# Interface Substitutions in a Nanobody Against Bacterial Pyridoxal Phosphate Homeostasis Protein

## Sequences

The target is pyridoxal phosphate homeostasis protein from bacteria, which binds the cofactor pyridoxal phosphate; the chain shown may be one domain of it. The binder is a nanobody of 121 residues. Both chains are numbered sequentially from their first residue.

Target: MTSVADNLAVIRQRIREAALRAGRDPASVHLLAVSKTVPMERILDACRAGVNVFGENKVQEAVGKLESPGAADCRWHFIGHLQKNKVKYVVGRFDLIHSVDSIELAEKLNAESEKQGMVTNALIQVNVSGEASKYGVDPDHLGDLLRRSGALSGIAVKGLMTIPPYTPDAEEARKHFVSLRTLRDRMCEKAIPGVTLTELSMGMSHDFEIAIEEGATWVRVGTALFGERAG

Starting nanobody: QVQLQESGGGLVQPGGSLRLSCAASGRTSSIAVMSWFRQAPGKEREFVATALWGFPITFYADSVQGRFTVSRDNAKNTVYLQMNSLKPEDTAVYYCAIELAGRASGKYDYWGQGTQVTVSS

## The site

The nanobody faces a mostly helical surface of the target. One part runs from Arg174 to Lys190 and mixes small apolar patches (Val178, Leu183) with many basic side chains (Arg174, Lys175, Arg181, Arg186, Lys190). A second part, around Glu213 and Glu214, is acidic and lies near Ala22 and Arg24. Val128 and Pro139 add an apolar edge.

In the starting design, CDR2 supplies much of the apolar contact: Leu52 rests against target Ser179 and Thr182, Phe55 against Val128, Lys175 and His176, and Phe59 against Thr182, Leu183 and Arg186. Binder Ala32 meets Val178, and Phe47 meets Arg186. Asp62 forms a salt bridge with Lys190, and Glu99 forms one with Arg181 while sitting close to the like-charged Asp185. Elsewhere in CDR3, Gly102 and Ala104 make backbone hydrogen bonds to Glu214 and Glu213, and Tyr108 hydrogen-bonds to Arg186.

All structures and effects described here are computed from models of the interface; none is measured, and whether any design truly binds is unknown. Each mutant is built on the working design, the best predicted so far, and replaces it only if it is predicted to be better.

## CDR2 and the tip of CDR3

The first mutant combines three substitutions: phenylalanine 55 to glutamate, phenylalanine 59 to leucine, and arginine 103 to asparagine. Phe55 and Phe59 make the contacts just described, while Arg103 only grazes the target's Ala22 and Glu213. The predicted effect is strongly positive, and the mutant becomes the working design. Glu55 keeps its contact with Lys175 and His176 and adds side-chain hydrogen bonds to His176 and Ser179. Leu59 stays on Leu183 and Arg186, and the backbone of Asn103 hydrogen-bonds to Arg181. An acidic side chain probably suits the basic, polar surroundings of position 55 better than an aromatic ring, although the three contributions are not separated.

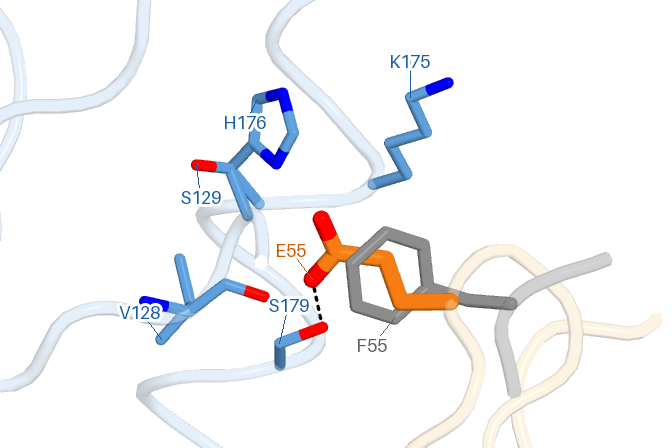
Close-up of phenylalanine 55 to glutamate, with the old side chain in gray, the new one in orange, and target residues Val128, Ser129, Lys175, His176 and Ser179 in blue. Only one of the repeated predictions is pictured each time, with dashes for its possible hydrogen bonds; the description keeps to bonds found in a majority of the models.

The next mutant carries valine 33 to threonine and asparagine 103 to tyrosine. Val33, in CDR1, lies at the margin of target Val178 and Thr182; Asn103 offers its backbone hydrogen bond to Arg181. This mutant is expected to be a much weaker binder, and the working design stands. Yet Tyr103 gains contact with Arg24, Glu214 and Gly215, plus a backbone-to-backbone hydrogen bond with Glu213, while Thr33 touches Thr182 and Arg186 only lightly. The listed contacts do not explain so large a drop.

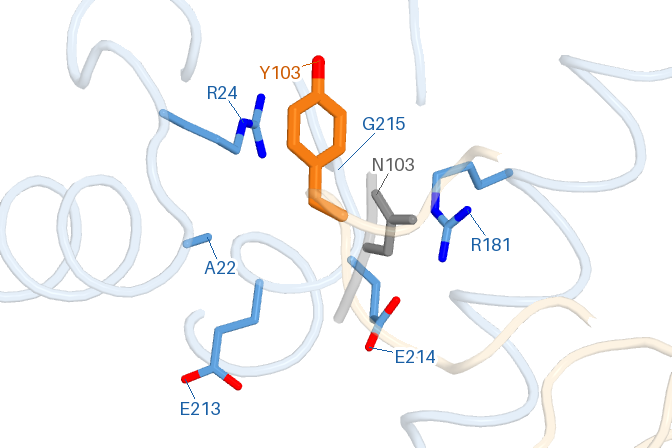
Close-up of asparagine 103 to tyrosine, with target residues Ala22, Arg24, Arg181, Glu213, Glu214 and Gly215.

## CDR2 against Pro139 and Leu183

A single substitution follows: isoleucine 57 to proline. Ile57 sits against the target's Pro139. The change is predicted to be highly deleterious and is not kept. Pro57 still reaches Pro139, and Leu59 gains contact with Thr182, but Glu55 loses its hydrogen bonds to both His176 and Ser179. Proline's rigid ring probably disturbs the local backbone and so the placement of its neighbor.

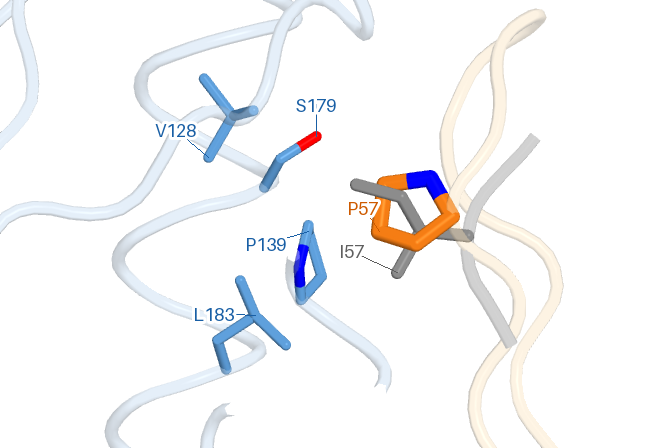
Close-up of isoleucine 57 to proline, with target residues Val128, Pro139, Ser179 and Leu183.

Three substitutions come together in the next mutant: alanine 32 to valine, leucine 59 to arginine, and asparagine 103 to glutamate. Before the change, Ala32 rests on Val178, Leu59 on Leu183 and Arg186, and Asn103 bonds through its backbone to Arg181. Predicted affinity falls sharply, so the working design is unchanged. The model does not place this mutant reliably, and no new contacts can be read from it. Arg59 would bring positive charge toward Arg186, a plausible but unisolated part of the problem.

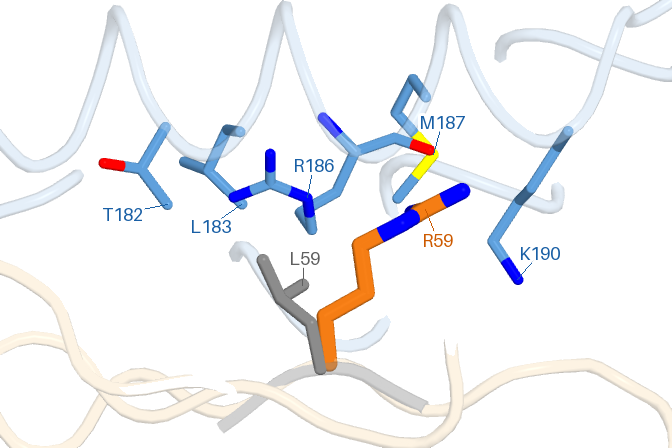
Close-up of leucine 59 to arginine, laid onto the earlier design's pose, with target residues Thr182, Leu183, Arg186, Met187 and Lys190.

Isoleucine 57 to valine, glycine 102 to glutamine and asparagine 103 to arginine are then tried as a set. Their starting contacts are Ile57 with Pro139, and the backbones of Gly102 and Asn103 with Glu214 and Arg181 respectively. The result is a far poorer predicted binder, which is set aside. Val57 keeps Pro139, and Gln102 keeps its backbone bond while covering Arg174. Arg103, however, loses its backbone bond and only skims Arg181, Glu213 and Glu214. Binder Trp53 moves onto Arg174 and Val178, and Glu55 gives up its contact with His176 and its hydrogen bond to Ser179. Like charge between Arg103 and Arg181 may contribute, but the set does not show which change matters most.

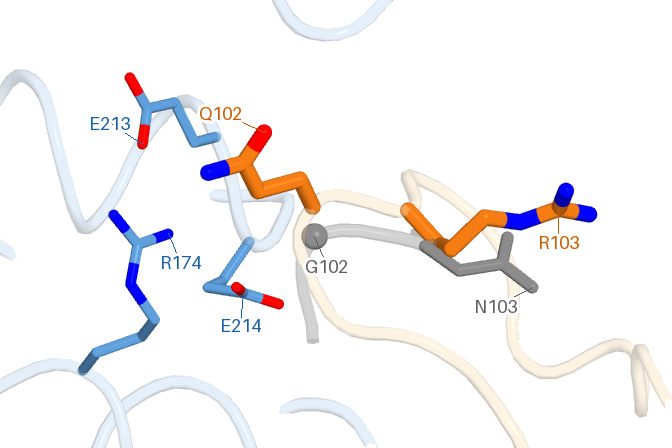
Close-up of glycine 102 to glutamine and asparagine 103 to arginine, with target residues Arg174, Glu213 and Glu214.

## The CDR3 turn near Arg174 and Glu214

Alanine 101 to serine is tested alone. Ala101 makes only marginal contact with Arg174 and Glu214. The substitution is predicted to be neutral, and the working design is retained. Ser101 has the same slight contacts, as might be expected when one small side chain replaces another.

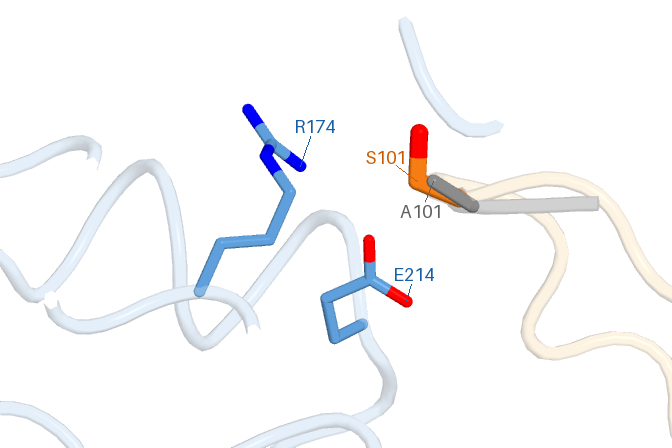
Close-up of alanine 101 to serine, with target residues Arg174 and Glu214.

Another triple mutant has leucine 52 to tyrosine, glutamate 99 to glutamine, and alanine 101 to proline. Leu52 lies on Ser179 and Thr182, Glu99 holds its salt bridge with Arg181 near Asp185, and Ala101 is at the edge of Arg174 and Glu214. The mutant is expected to be a far weaker binder and is dropped. Its pose is too uncertain to give contacts. Tyrosine's extra bulk at position 52 may be hard to fit, though any of the three changes could be responsible.

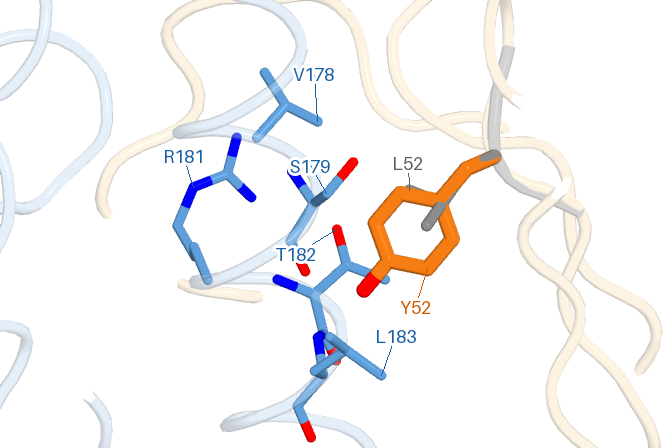
Close-up of leucine 52 to tyrosine, laid onto the earlier design's pose, with target residues Val178, Ser179, Arg181, Thr182 and Leu183.

Next come glutamate 55 to alanine, alanine 101 to aspartate and glycine 102 to serine. Glu55 contacts Lys175 and His176 and hydrogen-bonds to His176 and Ser179; Ala101 is peripheral; Gly102 bonds through its backbone to Glu214. The predicted effect is strongly negative, leaving the working design in place. Again the model gives no dependable pose. Alanine cannot replace the side-chain hydrogen bonds of Glu55, which is one likely loss among the three changes.

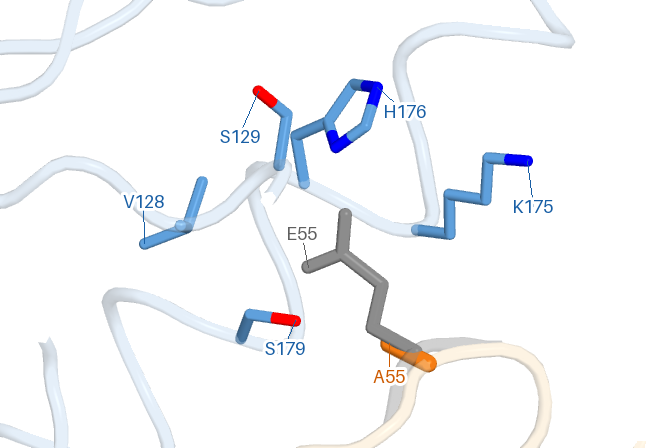
Close-up of glutamate 55 to alanine, laid onto the earlier design's pose, with target residues Val128, Ser129, Lys175, His176 and Ser179.

Glycine 102 to proline is a single substitution at the residue whose backbone bonds to Glu214. The mutant is a better predicted binder and becomes the working design. Pro102 itself touches Arg174, Glu213 and Glu214 only lightly, and its backbone bond is gone. In exchange, the backbone of Asn103 now bonds to Glu214, and Ala104 reaches Arg24 and pairs backbone to backbone with Glu213. Glu99 is also no longer close to Asp185. A stiffer turn probably favors this arrangement.

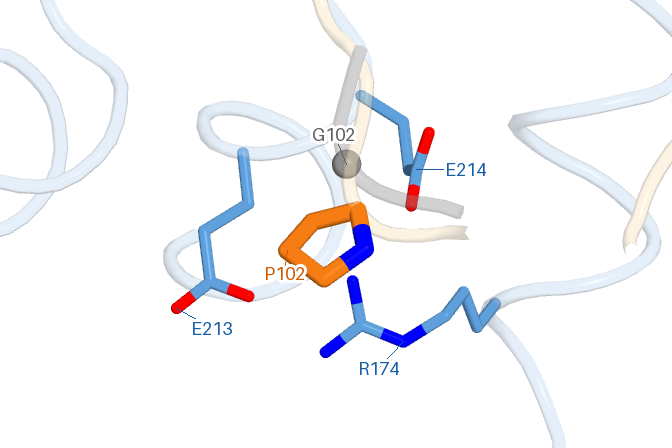
Close-up of glycine 102 to proline, with target residues Arg174, Glu213 and Glu214.

## CDR2 and its neighbors

The following mutant joins threonine 50 to asparagine, leucine 59 to isoleucine, and tyrosine 108 to leucine. Thr50 skirts Thr182 and Arg186, Leu59 covers Leu183 and Arg186, and Tyr108 by now has only slight contact with Arg186. Predicted affinity falls, and the mutant is not carried forward. Asn50 remains marginal, Ile59 covers Thr182 as well as Leu183 and Arg186, and Leu108 has no lasting contact. Glu99 now lies close to Glu214, and this like-charge approach may account for some of the loss.

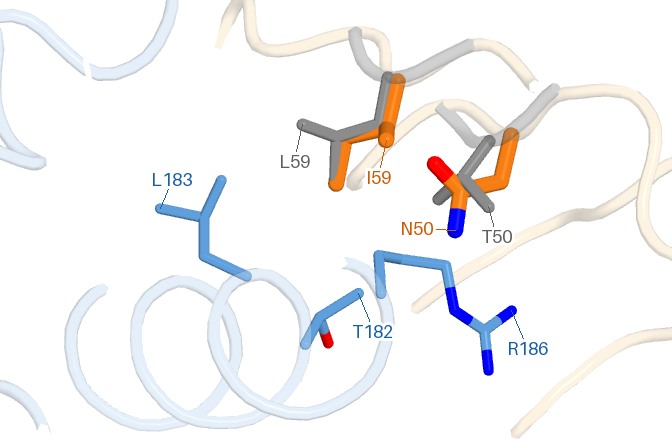
Close-up of leucine 59 to isoleucine and threonine 50 to asparagine, with target residues Thr182, Leu183 and Arg186.

Two earlier changes are reversed together: glutamate 55 to phenylalanine and proline 102 to glycine. Glu55 has its contacts with Lys175, His176 and Ser179, while Pro102 brushes Arg174, Glu213 and Glu214. The pair is predicted to be severely deleterious, so both residues stay as they are in the working design. Phe55 lies on Lys175 and Ser179 without hydrogen bonds. Gly102 regains its backbone bond to Glu214, but Asn103 loses its own, Ala104 leaves Arg24, and Ile57 leaves Val128. Losing the polar contacts of Glu55 is a likely factor, not separable here from the change at 102.

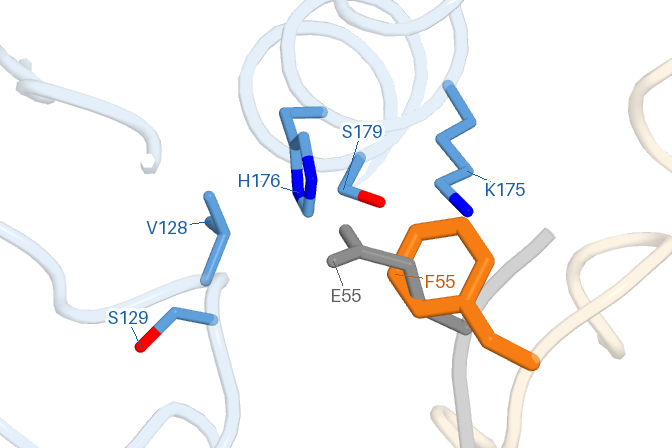
Close-up of glutamate 55 to phenylalanine, with target residues Val128, Ser129, Lys175, His176 and Ser179.

Threonine 58 to proline stands alone. Thr58 has only a slight contact with the target's Asp140. Even so, this is a far poorer predicted binder, and it is discarded. Pro58 has no steady contact, Glu55 loses its packing against Lys175 and His176, and Ile57 loses Val128, while Trp53 shifts onto Arg174, Lys175 and Val178. As the original contact is so small, the harm probably comes from proline's constraint on the backbone.

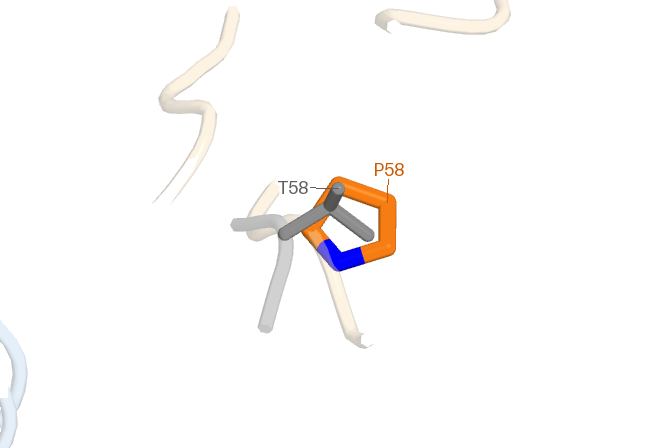
Close-up of threonine 58 to proline, with no target residue close enough to be drawn.

## From Lys175 to Arg181

Glycine 54 to arginine, glutamate 99 to histidine and glycine 106 to serine form the next set. Gly54 is just within reach of Lys175, Glu99 forms its salt bridge with Arg181, and Gly106 lies at the fringe of Arg181 and Asp185. The mutant is expected to bind much more weakly, and the working design holds. No trustworthy pose emerges. Arg54 would place positive charge near Lys175, which may hurt, but the three effects cannot be divided.

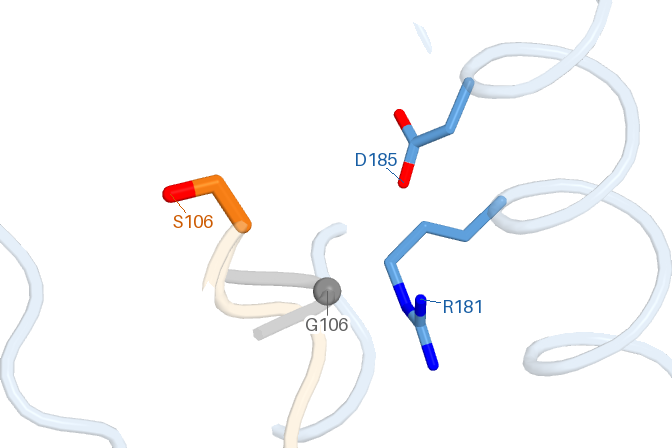
Close-up of glycine 106 to serine, laid onto the earlier design's pose, with target residues Arg181 and Asp185.

Isoleucine 57 to leucine revisits a residue that now touches both Val128 and Pro139. Predicted affinity is essentially unchanged, and isoleucine is kept. Leu57 stays on Pro139 and exchanges Val128 for Leu183, while the backbone hydrogen bond from binder Tyr60 to Lys190 disappears. One apolar side chain of similar size seems to serve about as well as the other.

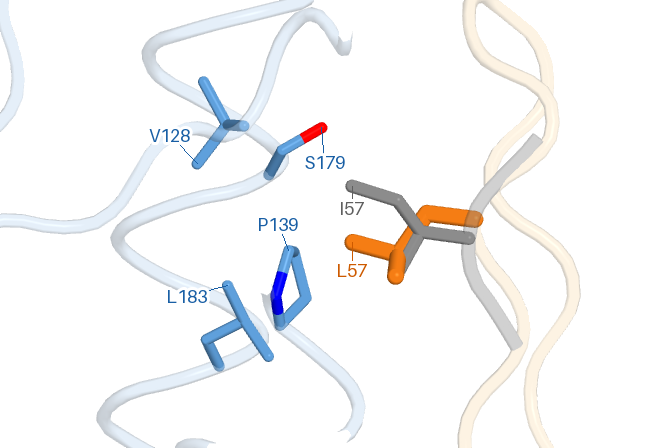
Close-up of isoleucine 57 to leucine, with target residues Val128, Pro139, Ser179 and Leu183.

Glutamate 99 to glutamine is paired with alanine 104 to proline. Glu99 has its salt bridge with Arg181; Ala104 touches Arg24 and shares a backbone-to-backbone hydrogen bond with Glu213. The pair is predicted to be beneficial, and both substitutions enter the working design. Gln99 replaces the salt bridge with a hydrogen bond to Arg181. Pro104 gives up the backbone bond but spreads over Ala22, Arg24, Glu213 and Glu214. The wider contact of the larger proline is a reasonable explanation, though the pair does not reveal each share.

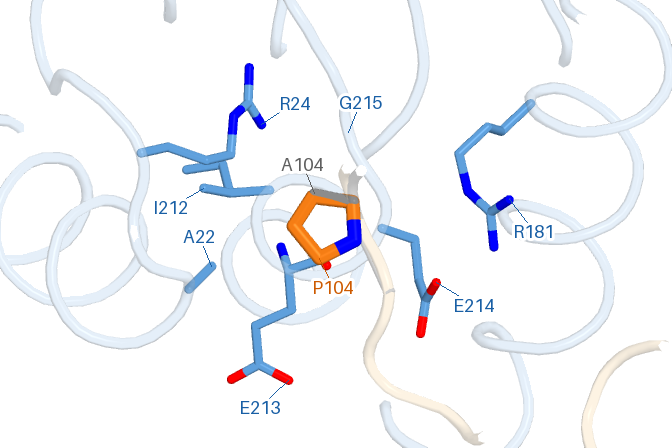
Close-up of alanine 104 to proline, with target residues Ala22, Arg24, Arg181, Ile212, Glu213, Glu214 and Gly215.

Glutamine 99 to leucine then examines position 99 by itself, where Gln99 hydrogen-bonds to Arg181. The result is a weaker predicted binder, and glutamine remains. Leu99 makes only faint contact with Arg181. An apolar side chain cannot supply the lost hydrogen bond, which fits the decline.

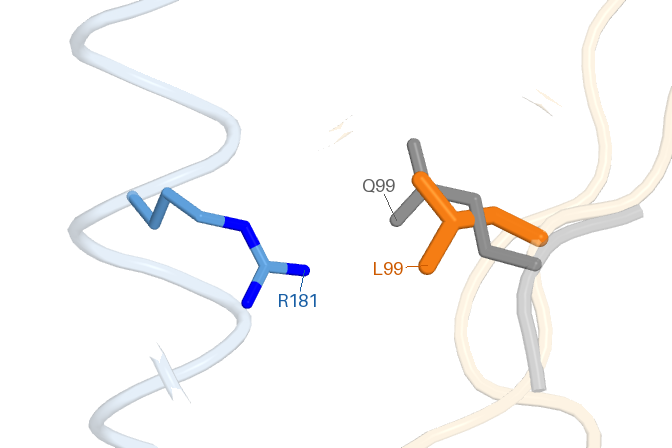
Close-up of glutamine 99 to leucine, with target residue Arg181.

## CDR2 beside Thr182

Threonine 50 to serine alters a residue with slight contact to Thr182. The substitution has no appreciable predicted effect, and threonine stays. Ser50 has no steady contact with the target, so little appears to depend on this side chain.

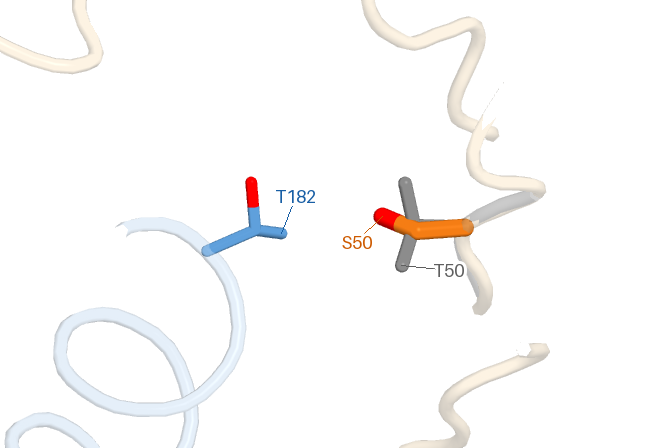
Close-up of threonine 50 to serine, with target residue Thr182.

## The final design

The best predicted design is the mutant that gained glutamine 99 and proline 104. It also carries glutamate 55, leucine 59, proline 102 and asparagine 103, and it is predicted to be a far stronger binder than the starting nanobody.

Final nanobody: QVQLQESGGGLVQPGGSLRLSCAASGRTSSIAVMSWFRQAPGKEREFVATALWGEPITLYADSVQGRFTVSRDNAKNTVYLQMNSLKPEDTAVYYCAIQLAPNPSGKYDYWGQGTQVTVSS

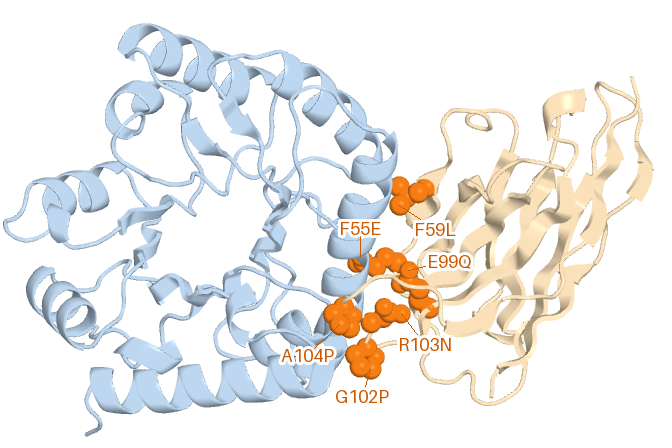
The whole final complex, with the target in pale blue, the binder in pale orange, and the side chains that differ from the start as orange spheres.

## What this target wants from a binder

The predictions favor a CDR2 that combines polar and apolar contacts. Position 55 appears to want an acidic side chain that can hydrogen-bond to His176 and Ser179 beside Lys175; alanine and phenylalanine appear only in failing combinations. Position 57 needs an apolar side chain against Pro139, with isoleucine and leucine about equal. Leucine at 59 suits Leu183 and Arg186, while arginine there is suspect but not isolated. Leucine at 52 contacts Ser179 and Thr182, and tyrosine is similarly unproven there. Proline should be avoided at 57 and 58, where it fails alone.

In CDR3, position 99 wants a polar partner for Arg181: glutamine serves in the final design, and leucine alone is worse. Proline at 102 is supported by a single substitution, whereas proline at 104 is supported only alongside glutamine 99. Asparagine 103 contributes through its backbone, and tyrosine, glutamate and arginine there all occur in losing combinations. Positions 50 and 101 tolerate serine.

At the edges, Ala32 meets Val178, Phe47 meets Arg186, and Asp62 pairs with Lys190. These contacts are worth preserving, though no substitution tests any of them alone. More broadly, the predictions favor polar or acidic groups toward the target's basic side chains, modest apolar groups toward Pro139 and Leu183, and caution about adding positive charge near Lys175, Arg181 and Arg186.